The target is diaminopimelate epimerase from Bacillaceae, possibly a single domain of it: MSEDYAFRFHIKDSYPIDKPETKEAVVFTKIKTKAGDILFEGDVRVHVTSIGIFPVVKDIASAVSNKSLRQLLTAEVKRYVRPHRNFL

The starting design is a helical minibinder of 94 residues: SAMRKLKELLEYFLEEEFEEYQLSDDVDEYAEYFEKALKEEDKELYKLAKEFFKILKKMAKVKQKEDSKENDKEYKKLKKEAYKVGRKMLKILN

Folding the sequences together gives this model.
Amino acid sequence: MSEDYAFRFHIKDSYPIDKPETKEAVVFTKIKTKAGDILFEGDVRVHVTSIGIFPVVKDIASAVSNKSLRQLLTAEVKRYVRPHRNFL
Amino acid sequence: SAMRKLKELLEYFLEEEFEEYQLSDDVDEYAEYFEKALKEEDKELYKLAKEFFKILKKMAKVKQKEDSKENDKEYKKLKKEAYKVGRKMLKILN
Repeated sequence: MSEDYAFRFHIKDSYPIDKPETKEAVVFTKIKTKAGDILFEGDVRVHVTSIGIFPVVKDIASAVSNKSLRQLLTAEVKRYVRPHRNFL
Repeated sequence: SAMRKLKELLEYFLEEEFEEYQLSDDVDEYAEYFEKALKEEDKELYKLAKEFFKILKKMAKVKQKEDSKENDKEYKKLKKEAYKVGRKMLKILN
């Protein structure tokens, strides 16, 4: 359960990049603690490819330092982007 | 094709700064898809892909354990093994 954190996302932009069948989505990301403290607010790039949805590791690492939170952020942003992939 | 998709996955895994959690929700789906497809297309890749996804599953299990020096070392060891197998597959695919 992610009850310790609240995530908010929206896609700001999306464009093809120099990889086959790959688009880069720029996802505004806001992470709050249960207490309401903002841990991160900024953009996370996400690669939307024919084989999967892969948040850019550098952007995840820059957003948060805690390993378990990085895993949670990665899972949450993938879950957010997945239903949008056909509209990007 | 399955071979082209496998090449794309491996290039992402090997050429980006990769963490196993980039794939963790999807590992079982990848294993089912690629192992089924490769068994009929390329037996060498089939064996390597089975090993690769088995290592990724082990990495995910180690990552779920408490942080410790022992678990960090085991994770890094598994990651190196996954890289070796991934590079073997990519050489065949290139």

The site on the target has a hydrophobic stretch, with Ile51, Phe54 and Val57, a loop bearing Lys19 and Glu21, and a polar helical surface with Lys67, Gln71 and Lys78. The binder meets it mainly through its first two helices and the loop between them. All structures and outcomes here come from computation, and none from experiment. Each variant changes the binder and is compared with the parent, the best design up to that point.

What happens when Leu23 to Ile, Ser24 to Arg and Ala31 to Ile are combined in the second helix? The modelled interface improves greatly, and this variant becomes the parent. Ser24 has no stable partner, whereas the longer Arg reaches target Gln71 and forms a hydrogen bond. Ile23 rests against target Phe54 as Leu does, and position 31 stays out of contact. Elsewhere, binder Lys5 gains a hydrogen bond to the backbone of target Ser50, and binder Leu9 now meets target Phe54. These additions plausibly help, though no single change can be credited.

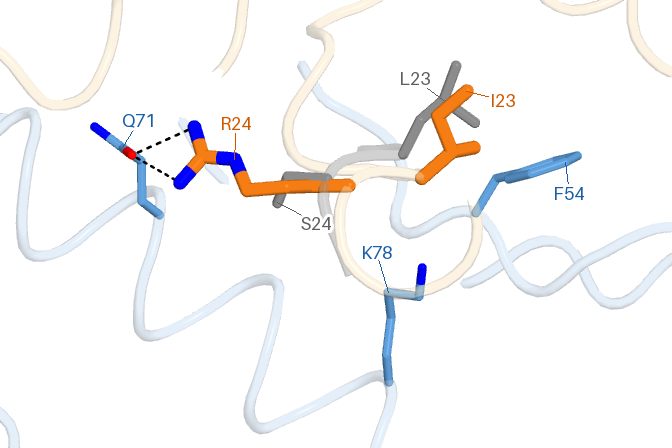
Leu23 to Ile and Ser24 to Arg near target Phe54, Gln71 and Lys78, with old side chains gray, new ones orange and target residues blue. In every panel, a dashed line is a polar contact in that particular model; the discussion ignores those that don't recur across predictions.

How does the design fare with Glu19 to Asp, Arg24 to Leu and Phe34 to Thr? It ranks far lower, so the parent stays. In the parent, loop residue Glu19 lies against target Val57, Arg24 bonds to target Gln71, and Phe34 grazes target Ile51. Leu cannot form that side-chain hydrogen bond, and Asp and Thr have less reach. The variant cannot be placed reliably on the target, so these explanations are inferences.

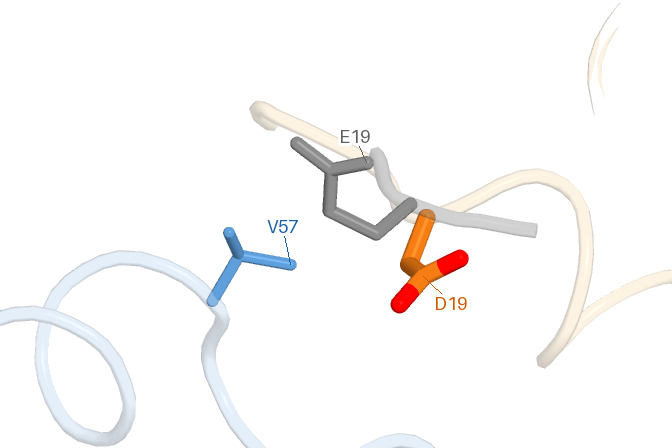
Glu19 to Asp beside target Val57.

What follows from Tyr12 to Phe, Tyr21 to Glu and Gln64 to Ser? By the model, the variant is much less likely to bind, and it is dropped. The parent's Tyr12, in the first helix, lies against target His47 and Phe54 and hydrogen-bonds to the histidine. Its Tyr21 covers target Gln71 and Thr74, while its Gln64 only brushes that glutamine. No dependable complex emerges, perhaps because Phe lacks the hydroxyl or because Glu replaces a broad ring with a charge.

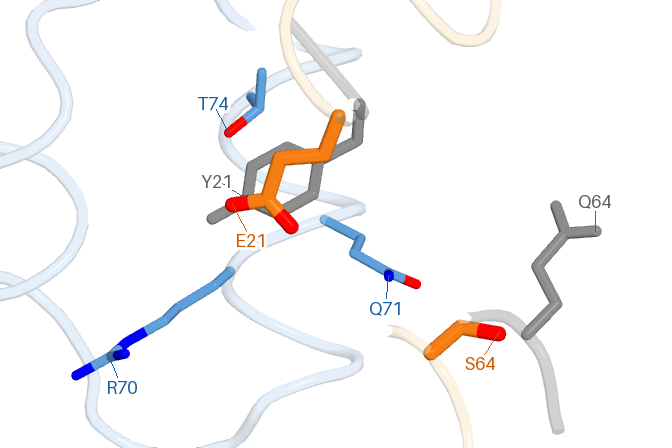
Tyr21 to Glu and Gln64 to Ser, with target Arg70, Gln71 and Thr74.

Where does a variant with Glu8 to Leu, Glu17 to Pro and Asp72 to Glu rank? It ranks higher and is carried forward. In the first helix, Glu8 hydrogen-bonds to target Ser50 but sits near the like charge of target Glu21. Leu removes that likely repulsion and settles against target Pro20. Pro17 touches target Val57 more lightly than Glu does, and position 72 has no lasting contact in either design. The gain comes although binder Lys5 loses its bond to target Ser50 and binder Glu16 its salt bridge to target Lys19.

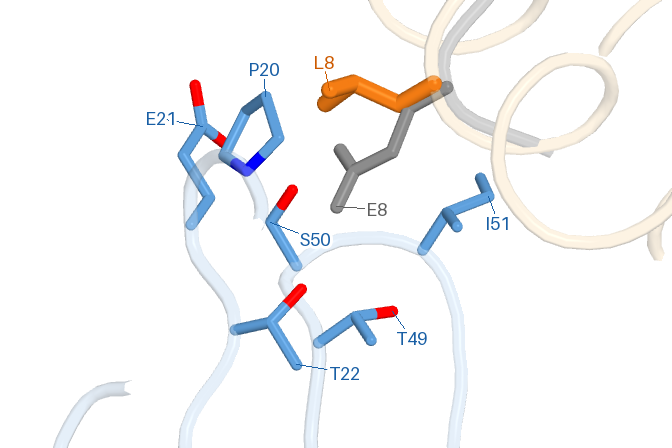
Glu8 to Leu among target Pro20, Glu21, Ser50 and Ile51.

What is the effect of Glu15 to Tyr, Glu41 to Ile and Lys63 to Leu? The modelled interface deteriorates sharply, and the parent is kept. Neutral Tyr cannot reproduce the salt bridge from binder Glu15 to target Lys19. In the third helix, Leu replaces a lysine that leans on target Lys67, while binder Glu41 has no steady contact to lose. The missing charge pair may matter, but the variant's placement is too uncertain to tell.

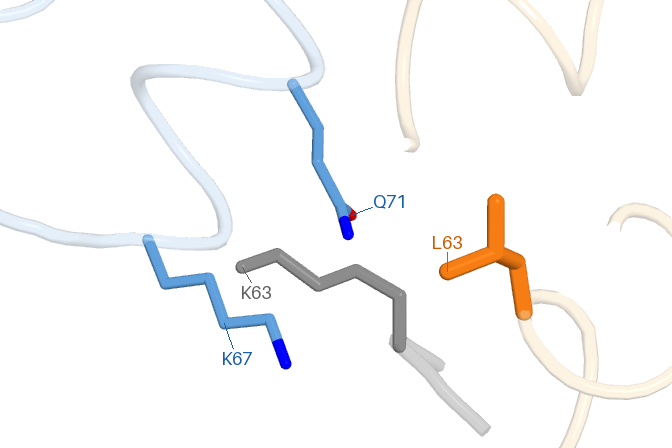
Lys63 to Leu near target Lys67 and Gln71.

How do Lys61 to Glu, Asp67 to Glu and Gly86 to Ile affect the design? It is predicted to bind more tightly and becomes the parent. Binder position 67, in a loop, trades a salt bridge with target Lys67 for packing against it, and binder Glu16 regains its salt bridge to target Lys19. Positions 61 and 86 make no steady target contact before or after. Replacing a flexible glycine might stabilize the fourth helix, but the contacts do not establish the cause.

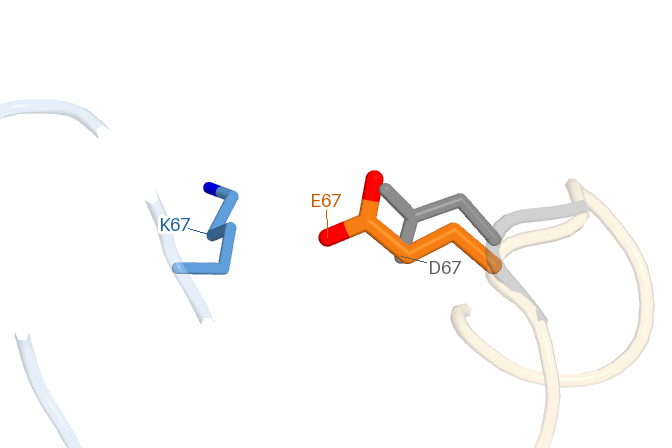
Binder Asp67 to Glu beside target Lys67.

What comes of Tyr12 to Asp, Glu19 to Lys and Lys63 to His? The variant underperforms badly in silico and is set aside. Small, charged Asp is unlikely to replace a ring that spans target Lys19, His47 and Phe54. Binder position 19 also reverses its charge beside target Val57, whereas binder Lys63 has only a glancing contact with target Gln71 at stake. With no trustworthy complex to inspect, losing the ring is just one reasonable explanation.

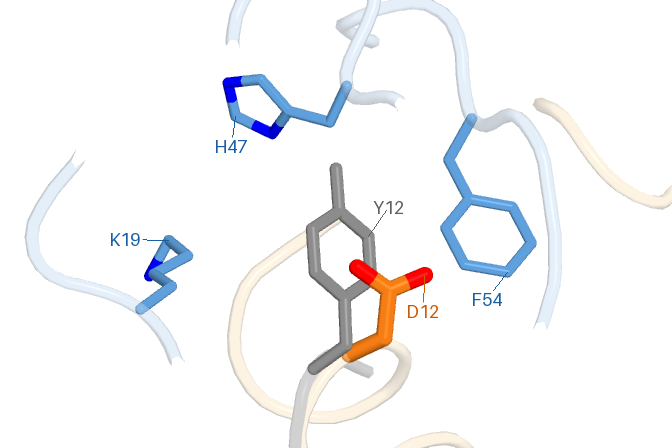
Tyr12 to Asp, laid onto the parent's pose, with target Lys19, His47 and Phe54.

How does Glu20 to Ala, joined by Lys47 to Glu and Ala49 to Val, compare with the parent? It ranks lower and is not kept. None of these positions, in the second and third helices, steadily touches the target in either design. Even so, binder Leu8 leaves target Pro20, binder Tyr21 picks up target Ile60, and binder Lys63 and Lys65 gain backbone hydrogen bonds to target Lys67. The effect appears indirect, and new contacts evidently do not guarantee a higher rank.

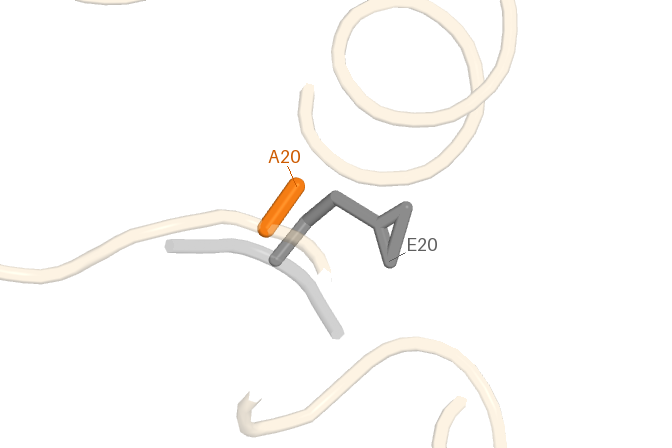
Glu20 to Ala, with no target residue close enough to draw.

What do Leu9 to Lys, Asp26 to Glu and Glu67 to Met do together? They make binding far less likely, by the model, so the parent stands. Its Leu9 nestles against target Ile51 and Phe54, where burying a charge would probably be costly. Its Asp26 pairs with target Lys78 and Arg82, a geometry that the longer Glu might upset, and its Glu67 lies along target Lys67. The variant has no reliable bound arrangement in which to check these ideas.

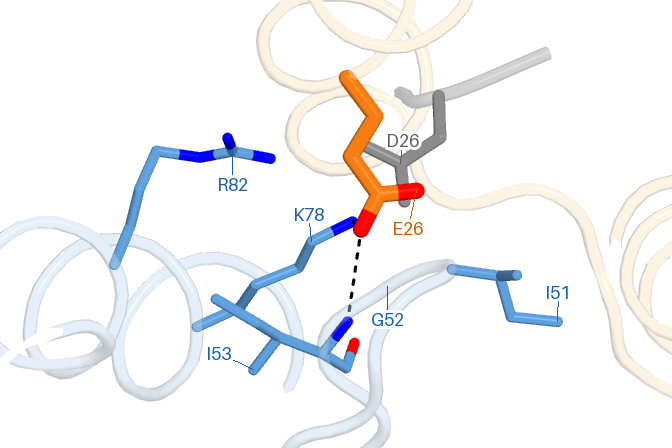
Asp26 to Glu, with target Ile51, Gly52, Ile53, Lys78 and Arg82.

What is predicted for Arg4 to Asp, Glu15 to Gln and Ile23 to Val? The ranking is essentially unchanged, and the parent is retained. The first helix gives up its salt bridges from Arg4 to target Glu21 and from Glu15 to target Lys19, which Gln merely skims. Val23 preserves the hydrophobic contact with target Phe54. These charge pairs therefore seem dispensable here, which weakens the idea that a lost salt bridge alone explains the earlier variant containing Tyr15.

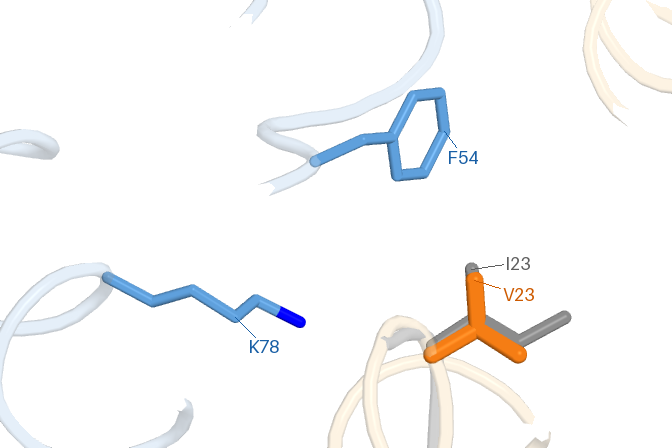
Ile23 to Val near target Phe54 and Lys78.

How does the design respond to Tyr12 to Leu, Arg24 to Tyr and Lys63 to Ala? It ranks far below the parent and is discarded, with no convincing placement on the target. Leu is hydrophobic but offers neither the flat ring of Tyr12 nor its hydrogen bond to target His47. Replacing Arg24 may also cost the bond to target Gln71, a residue that binder Lys63 only just reaches.

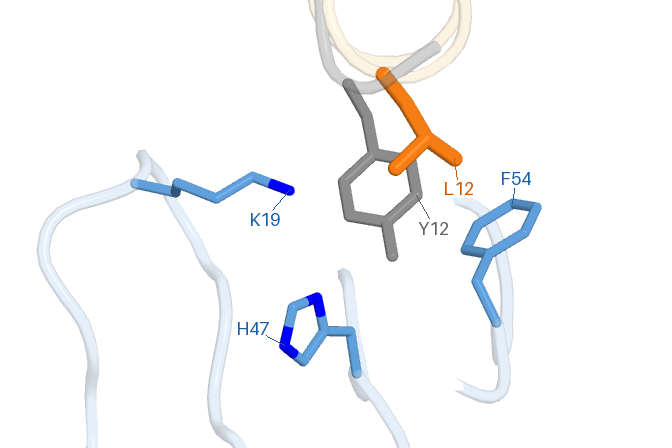
Tyr12 to Leu facing target Lys19, His47 and Phe54.

What results from Leu9 to Ile, Tyr12 to Gln and Gln22 to Leu? Predicted binding is much weaker, and the parent remains. Its Gln22, in the second helix, hydrogen-bonds to the backbone of target Pro55, rests on target Val57 and bonds through its own backbone to target Lys78. Leu has no amide for the first of these. The other changes reshape the surface facing target Ile51, Phe54 and His47. Any of them could contribute, and the variant's own contacts cannot be assigned with confidence.

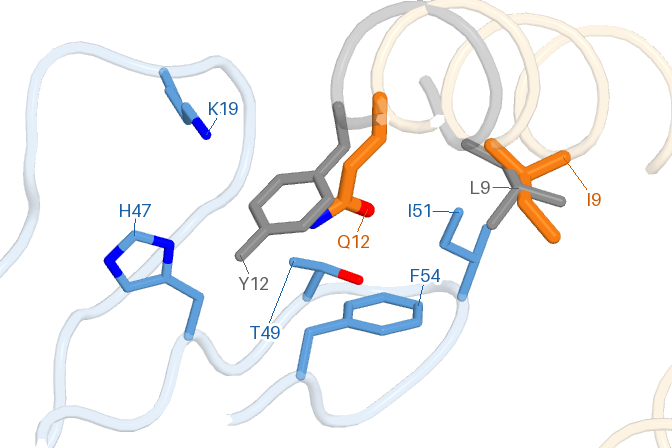
Tyr12 to Gln and Leu9 to Ile, with target Lys19, His47, Ile51 and Phe54.

Where do Tyr12 to Met, Asp25 to Ala and Asp26 to Ser leave the design? It underperforms heavily in silico and goes no further. Both binder aspartates form salt bridges with target Lys78, and Asp26 also with target Arg82, which neutral Ala and Ser cannot do. Met meanwhile removes the ring and hydroxyl beside target His47. Weakening both regions at once may be why no clear binding mode appears.

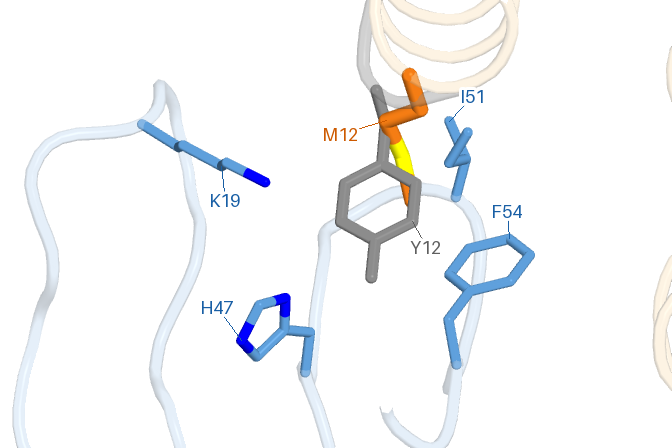
Tyr12 to Met near target Lys19, His47, Ile51 and Phe54.

What happens with Pro17 to Asn, Tyr30 to Lys and Glu40 to Lys? The modelled interface deteriorates, and the changes are not adopted. In the second helix, Lys30 keeps the hydrogen bond that Tyr makes to the backbone of target Ile51 but no longer packs against that residue. Binder Ile23 also loses target Phe54. Position 17 still grazes target Val57 and position 40 stays out of contact, so reduced hydrophobic packing is a plausible cause.

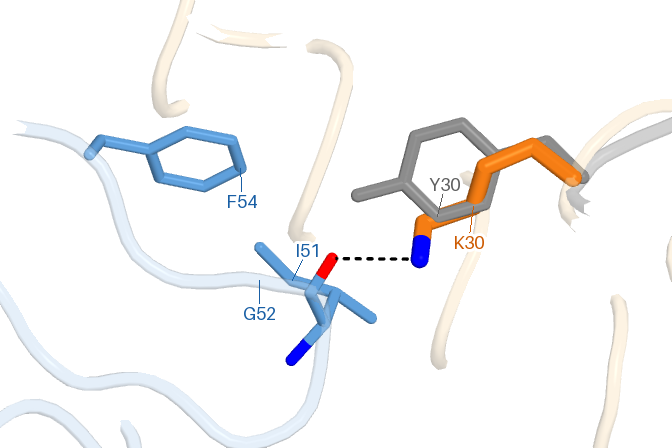
Tyr30 to Lys beside target Ile51, Gly52 and Phe54.

How does a variant carrying Leu8 to Lys, Tyr21 to His and Asp25 to Tyr perform? It ranks far lower, leaving the parent in place. Lys puts a charge where Leu meets target Pro20, His offers a smaller ring to target Gln71 and Thr74, and Tyr lacks the charge that pairs Asp25 with target Lys78. Each could be a cost, though the modelled complex is too uncertain to show it.

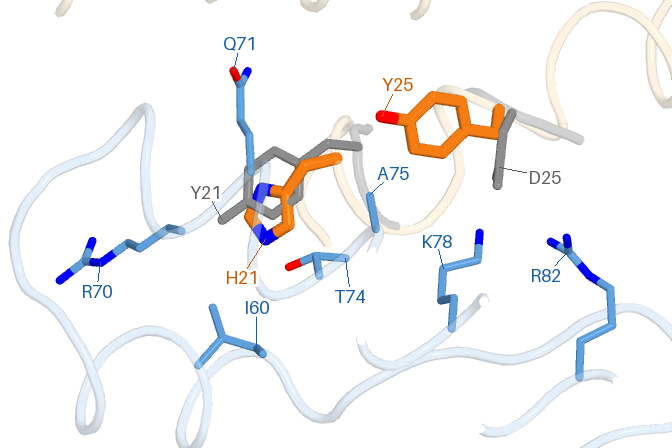
Tyr21 to His and Asp25 to Tyr, with target Gln71, Thr74, Lys78 and Arg82.

What is the outcome of Lys5 to Arg, Glu16 to Asn and Glu19 to Ile? The variant is predicted to bind far more weakly and is dropped. Arg5 lies on target Ile51 as Lys does. In the loop, Asn16 exchanges the salt bridge to target Lys19 for contact with target Val57, while Ile19 leaves that valine and brushes target Phe54. Binder Tyr12 and Gln22 gain packing, but binder Leu8, Phe13 and Tyr21 lose target Pro20, Phe54 and Thr74, respectively. This suggests an unfavorable shift across the interface.

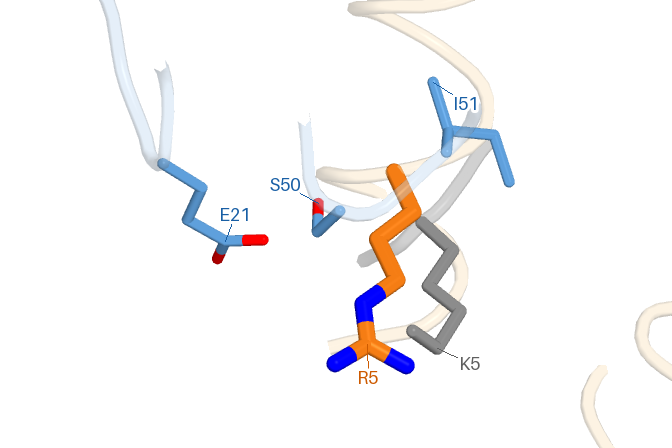
Lys5 to Arg near target Glu21, Ser50 and Ile51.

What do Phe13 to Ile and Lys47 to Glu bring? This variant outperforms the parent in silico and replaces it. In the first helix, Phe13 touches target Phe54, whereas Ile has no steady target contact, and binder position 47 has none in either form. The contacts do not explain the gain. Lys47 to Glu also occurs in an earlier, lower-ranking variant, and neither change is tested alone.

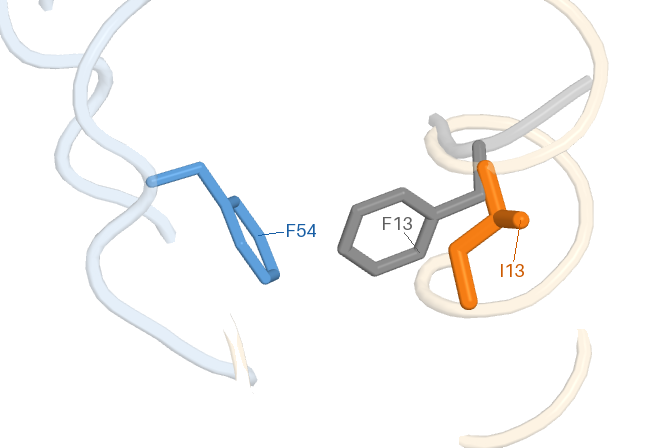
Phe13 to Ile beside target Phe54.

That variant is the best overall, ranking far above the start with a confidently predicted interface. Its sequence is: SAMRKLKLLLEYILEEPFEEYQIRDDVDEYIEYFEKALKEEDKELYELAKEFFKILKKMAEVKQKEESKENEKEYKKLKKEAYKVIRKMLKILN

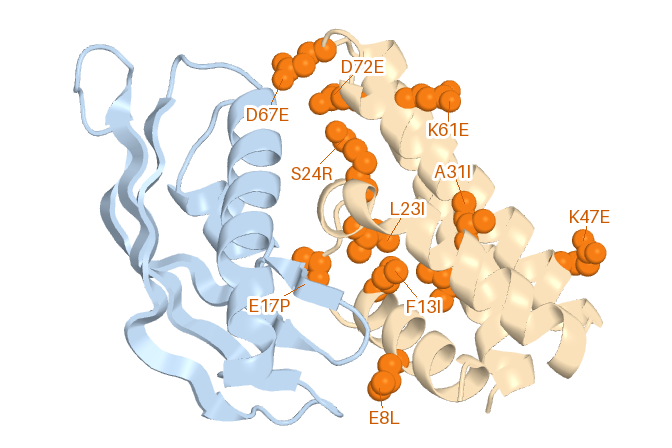
The final complex, with the target pale blue, the binder pale orange and side chains that differ from the start as orange spheres.

The predictions favor a binder that covers target Ile51 and Phe54 with aliphatic side chains at positions 9 and 23 and aromatic ones at 12, 30 and 34. Tyrosine appears especially suited to position 12, where it both packs and hydrogen-bonds to target His47. Every variant replacing it ranks far lower, although each carries other changes too. Around this center, the favored binder has nonpolar Leu8 on target Pro20, the ring of Tyr21 over target Gln71 and Thr74, and hydrogen-bonding side chains in Gln22 and Arg24. Its acidic Glu16 faces target Lys19, and its Asp26 faces target Lys78 and Arg82.

The same predictions argue against placing charges at binder positions 8, 9 and 30, shrinking the tyrosines, or removing the acids that face target Lys78. Replacements of binder Glu19 or Lys63 also occur only in variants that rank far lower, while the salt bridges of Arg4 and Glu15 seem more expendable. Because all the changes come in groups, each of these preferences remains an inference.